Designing a minibinder for a Streptomyces 4Fe-4S Wbl-type domain-containing protein

The target was a 4Fe-4S Wbl-type domain-containing protein from Streptomyces.

Target sequence: MSNYTGAVPESKRKPDWRTQAACRADSVKPDEMFPDNNEHGIAHAKAICASCPVAMACLQHALLTGDNEHGIRGGLKPAERRAVAKIVRDRHRSEQAVTAAMQQVLYPATARRSLRDVWEEHTYPMPDGHLGWNGSLTFSWRGHSYAPKRTSFALDRGHDPEGIVRRTCPVVECVHPLHLEDNAERKQRVAAKQQKTAA

Starting binder sequence: SARDFIKAFEKAAEEYPGDQEKLAKEFKKIFAKFGFDLSDIDTYPYDLAEDGVARLMNIMNRSGNDMSDEEIYEAFEKAIAQ

In silico complex, binder last:
Amino acid sequence: MSNYTGAVPESKRKPDWRTQAACRADSVKPDEMFPDNNEHGIAHAKAICASCPVAMACLQHALLTGDNEHGIRGGLKPAERRAVAKIVRDRHRSEQAVTAAMQQVLYPATARRSLRDVWEEHTYPMPDGHLGWNGSLTFSWRGHSYAPKRTSFALDRGHDPEGIVRRTCPVVECVHPLHLEDNAERKQRVAAKQQKTAA
Amino acid sequence: SARDFIKAFEKAAEEYPGDQEKLAKEFKKIFAKFGFDLSDIDTYPYDLAEDGVARLMNIMNRSGNDMSDEEIYEAFEKAIAQ
């Protein structure tokens, strides 16, 4: 039995992402997104989600509401969503965290090398406590592109940075997380400095 | 094109490794060449390019090769605003 109406919190009544979902196209019959254990049907539904502009929002919503028993949501079948849910916590359902968990579930042979492992392989110790980056401007993990300093910040702080991650030391290639700040940390630092000079 | 935009940053980074002042100037030129006005943005140069390029590459991978210059500009601004 499908309990579709119980999955959506009523307190979130904004124009929502669901109207943009690829599975809502007139050419897609509703039962195509509920293929059960049919391999061909699962691949077909996943292909529909692969073209969907709101697939991540769909998956995040399914994870938040526990909609992990039926149908394809955000490109994942129920067993895959349950596995992803075990990896991520409510407080850490950022797009980066969900993407990393999806990669572990979908590509387990390659999941031994975490995002942190790949990021660290591009780093090298430098004098005076700096951590150098010897890779390209960006790097790839499991088909996605990553910014080295943004990744350093997120791995260290456990949350996505606000805005652009800036280097605070003079060493151009430095990616040490303690030599980085996001917009929120920058605002706090500026406010603290102004408080000291006023006092 | 979006590919040309991304490659311009990558090429500059390979040509002037570790030269922060030169890279800042080159990245500013690349932003201007592709129509971005950074006169009001205090944050640059490598940090903005690094973050923005990574996000734009992900957007392009999802949408394929069909982005217009206008769509590239909008996508980049959205990416760096988050």

All structures and binding changes here came from computational predictions of each variant's interface, not from measurements.

The first mutant, D47A/A49Q/D51I in binder helix 3, ranked far worse than the starting design, which served as the reference. D47 had formed a salt bridge with target K149, D51 had paired with target R150 while resting against I164, and A49 had only grazed target L137. The mutant could not be placed reliably on the target. Removing two acids from beside a basic patch was a plausible cause, although the swaps were not separated.

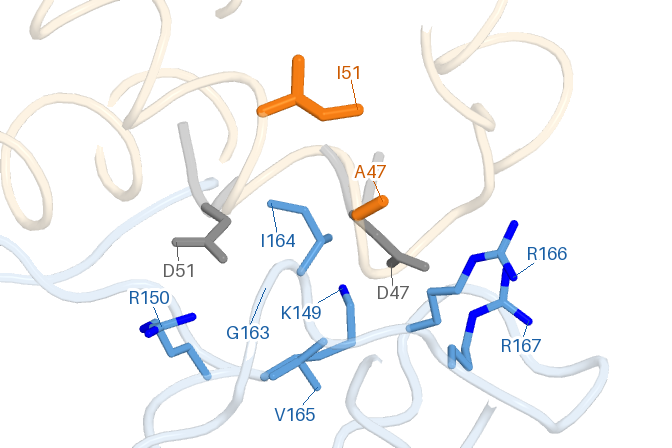
D47A and D51I overlaid on the reference pose near target K149, R150 and I164, with old side chains gray, new ones orange and target residues blue. Dashes in these pictures mark polar contacts in a single prediction; the text goes by what most predictions agree on, which may be fewer bonds.

D47V alone was predicted to impair binding severely. Valine is uncharged and branches close to the backbone, so it could not replace the salt bridge to target K149, and no dependable complex emerged. This suggested that position 47 needed its negative charge.

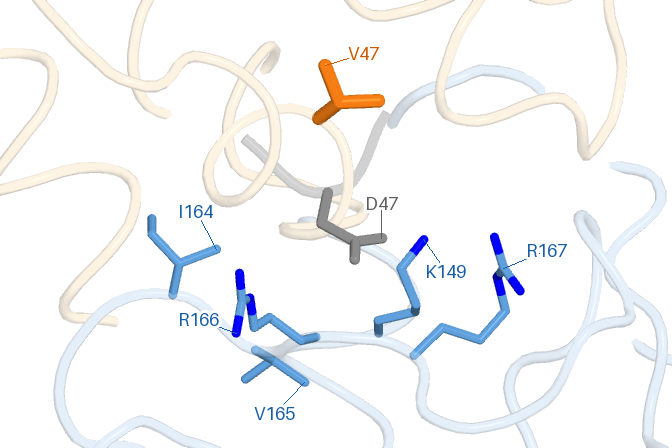
D47V overlaid on the reference pose, with target K149, R166 and R167.

Q20L/E50Y/R55N underperformed badly in silico. In helix 2, Q20 had hydrogen-bonded to target R167. In helix 3, E50 had lain along target A147, P148 and K149, engaging both the charge and the backbone of that lysine. Replacing R55 might have eased repulsion from target R150, but any such benefit was apparently outweighed, and the binder's placement became uncertain.

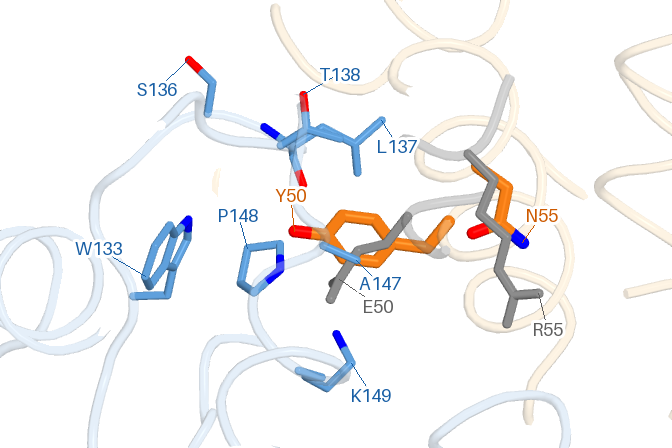
E50Y and R55N superimposed on the reference pose, with target L137, A147, P148 and K149.

With D47E, the modelled interaction got much stronger, and this mutant became the reference. Glutamate kept the salt bridge to target K149 and added one to R167, probably because its extra methylene let the charge reach both. Nearby, binder E50 gained contact with target L137, and binder V53 with target T138.

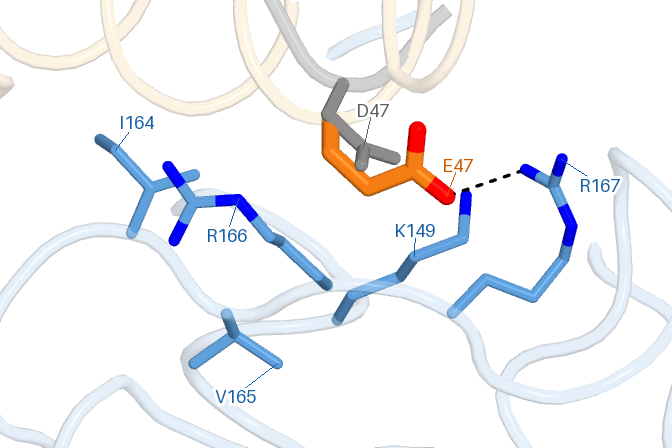
D47E with target K149, R166 and R167.

Q20F/E50V/D51E/S63D was computed to be highly unfavorable against the new reference. Valine removed the carboxylate with which E50 had held target K149, while D51E lengthened the acid paired with target R150. Position 20 lost its polar amide, and S63 had made no lasting contact. Without a trustworthy bound structure, the damage could not be assigned to one swap.

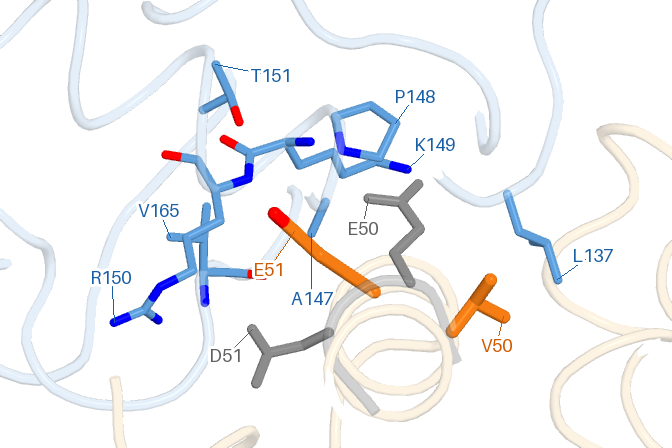
E50V and D51E overlaid on the reference pose, with target P148, K149 and R150.

D40E/E47A/A49T also ranked far worse. Loop residue D40 had not engaged the target, and A49 had only brushed it. Alanine at 47, however, gave up the salt bridges to target K149 and R167, the likeliest reason that no clear binding mode was found.

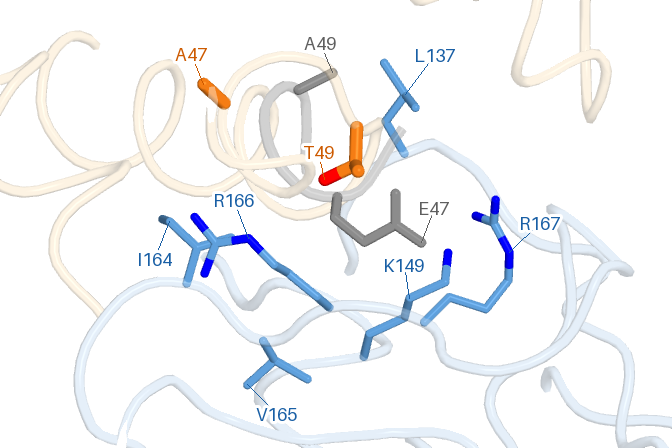
E47A and A49T superimposed on the reference pose, with target L137, K149 and R167.

D19N/Y44D/N58D was predicted to impair binding. Loop position 44 lost its packing against target R166, and position 58 in helix 3 traded a hydrogen bond to the backbone of target S145 for one to H144. Position 19 stayed out of contact. Binder T43 and E47 gained hydrogen bonds, but E47 lost its salt bridges, suggesting that the new contacts were a poor exchange for the old.

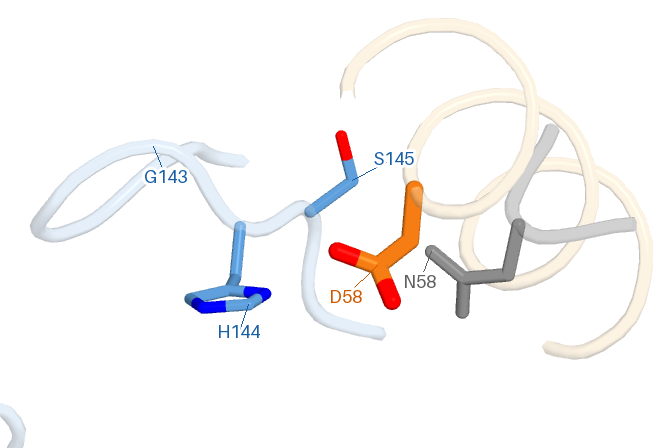
N58D with target G143, H144 and S145.

The single swap R62T, in helix 3, ranked worse. Neither arginine nor threonine touched the target consistently, yet binder E47 lost its salt bridge to target K149. The local contacts did not explain this distant effect.

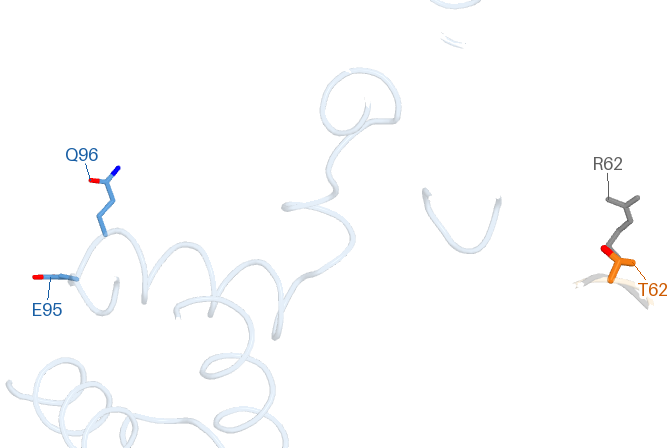
R62T with target E95 and Q96.

For A13S/E50R/A54L, the modelled interaction got much weaker. Arginine put a positive charge where E50 had paired with target K149, and leucine added bulk where the small A54 of helix 3 had fitted against target S145 and Y146. A13, in helix 1, had been out of contact. Repulsion and crowding were both reasonable suspects, but there was no reliable pose to check them against.

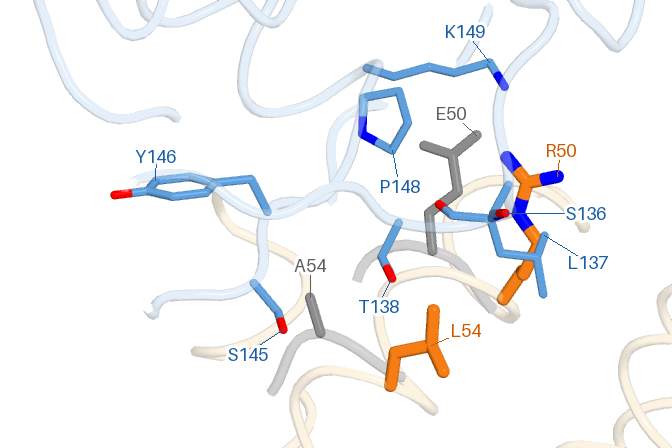
E50R and A54L overlaid on the reference pose, with target S145, Y146 and K149.

D40K/E47Q/E50Q/S63K was computed to be strongly unfavorable. Both acids around target K149 became neutral amides, and lysines appeared at positions that had not been in contact. The binder found no convincing placement, perhaps because so large a shift toward positive charge suited this basic site poorly.

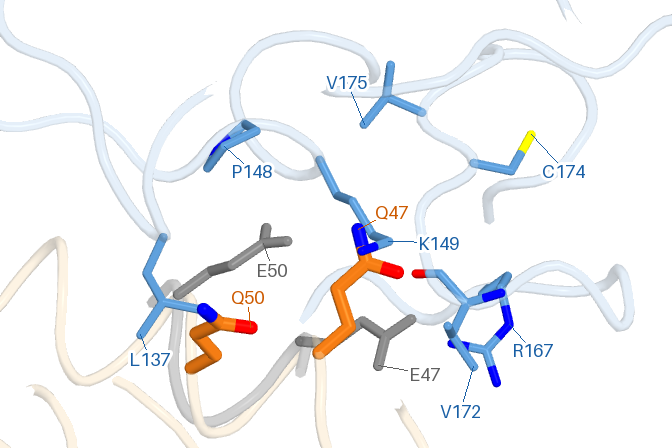
E47Q and E50Q superimposed on the reference pose, with target L137, K149 and R167.

D51F by itself underperformed by a wide margin in silico. An aromatic ring might have been expected to pack against target I164, but the complex became ill-defined. Loss of the salt bridge to target R150, excess bulk, or both could have been responsible.

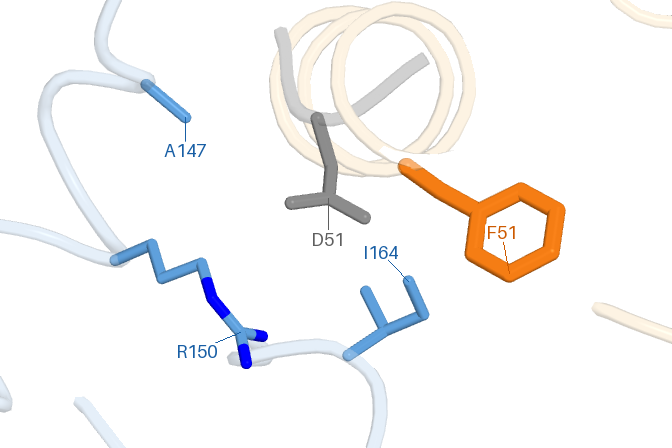
D51F overlaid on the reference pose, with target A147, R150 and I164.

Y44F/A49Q/E50Q ranked far worse. It removed the hydroxyl from the tyrosine lying against target R166, enlarged the small residue beside target L137, and neutralized a partner of target K149. The predicted placement was too uncertain to show which change mattered.

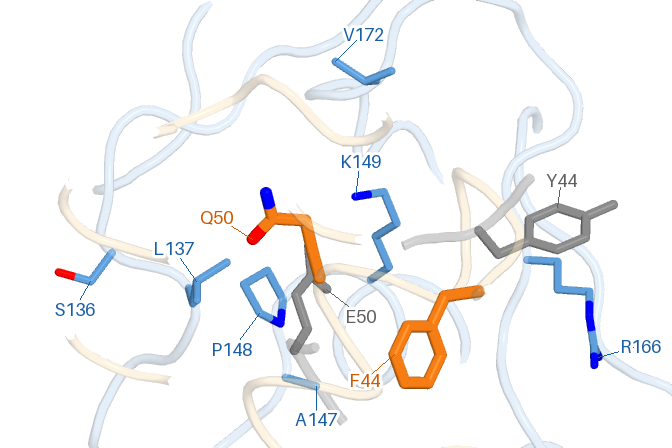
Y44F and E50Q superimposed on the reference pose, with target L137, K149 and R166.

N61S, in helix 3, was predicted to impair binding greatly. Asparagine had hydrogen-bonded to the backbone of target G143, whereas the shorter serine made no stable contact. The binder shifted, and its A54 lost contact with target S145, suggesting that the hydrogen bond had helped hold the helix in register.

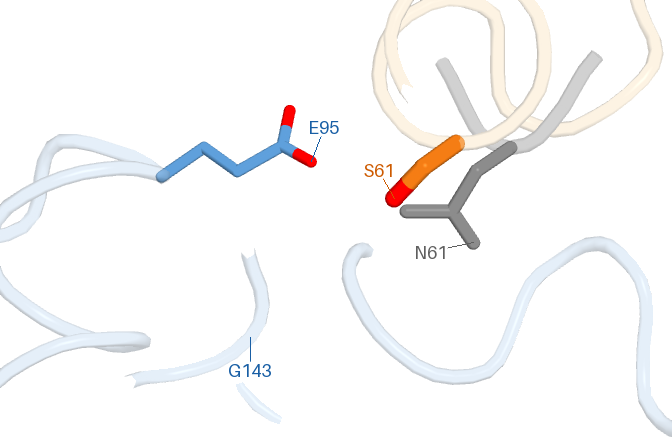
N61S with target G143 and E95.

Y44E/E50Q/A54T outperformed the reference in silico and replaced it, with E47 retained. Q50 lacked the salt bridge but hydrogen-bonded to the backbones of target L137 and K149. T54 extended its packing to target A147, E44 only skimmed target R167, and binder Y46 gained contact with target K149. A charge at 50 was therefore dispensable here, so E50Q alone did not account for the earlier losses. The new acid at 44 may have compensated by preserving net charge, but no swap was isolated.

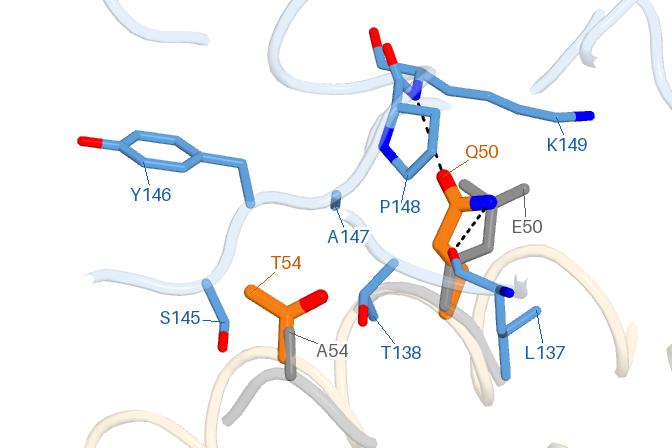
E50Q and A54T with target L137, S145, Y146, A147 and K149.

With P17T/Y46K/M57L, the modelled interaction got far weaker. In helix 3, Y46 had nestled against target L137, K149 and V172, and M57 had touched target S145, while loop residue P17 had no persistent contact. No credible pose remained. Replacing an aromatic ring with a positive charge beside target K149 seemed the most probable cause.

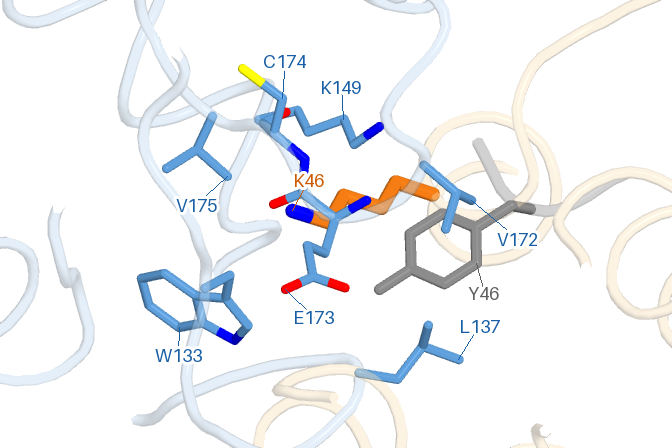
Y46K overlaid on the reference pose, with target L137, K149 and V172.

A13K/I41E/E47D/Q50E was computed to be favorable and became the reference. Helix 1 joined the interface: K13 hydrogen-bonded to the backbone of target G135 and lay against L137, while binder F9 and E10 also engaged target L137. D47 kept the salt bridge to target K149 but met R167 through its backbone instead of its charge, and E50 restored its own bridge to K149. Loop residue E41 made no stable contact, and binder Y46, V53 and M57 each lost some packing. The added helix 1 contacts may have driven the gain, although the swaps were only tested together.

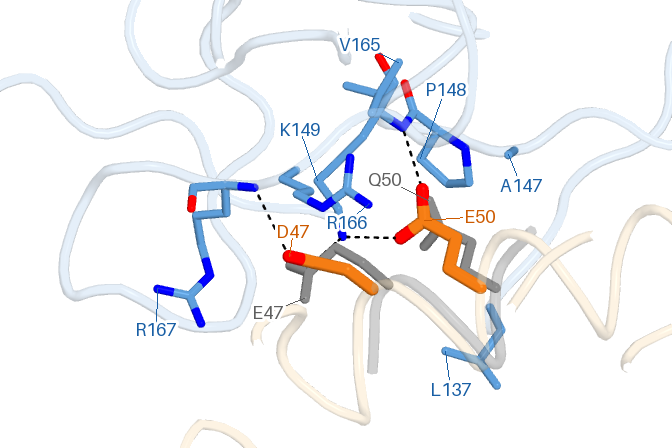
E47D and Q50E with target P148, K149 and R167.

That mutant was the best design overall and ranked far better than the start. It carried A13K/I41E/Y44E/A54T, with positions 47 and 50 back at their original residues.

Final binder sequence: SARDFIKAFEKAKEEYPGDQEKLAKEFKKIFAKFGFDLSDEDTEPYDLAEDGVTRLMNIMNRSGNDMSDEEIYEAFEKAIAQ

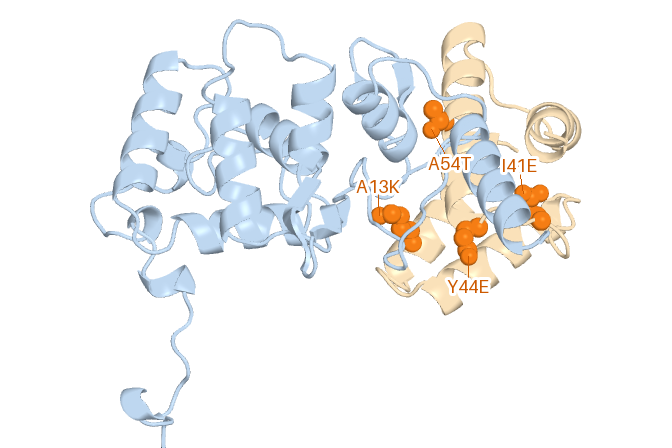
The final complex, with the target pale blue, the binder pale orange and side chains that differ from the start as orange spheres.

Overall, the predictions favored a binder whose helix 3 presented acids to target K149, R150 and R167. Position 47 needed aspartate or glutamate, with glutamate far better in the only direct comparison. Position 50 accepted glutamate or, in one setting, glutamine, both of which reached the backbone of target K149, and position 51 did best as aspartate. Around this core, the favored designs had tyrosine at 46 for packing, a compact alanine or threonine at 54, and asparagines at 58 and 61 to bond with the target backbone. Contacts from binder F9, E10 and K13 around target L137 accompanied a further predicted gain. The predictions argued against neutralizing 47, putting an aromatic ring at 51 or shortening 61 and, less certainly because those swaps came in groups, against positive charge at 46 or 50, hydrophobic residues at 50 and leucine at 54.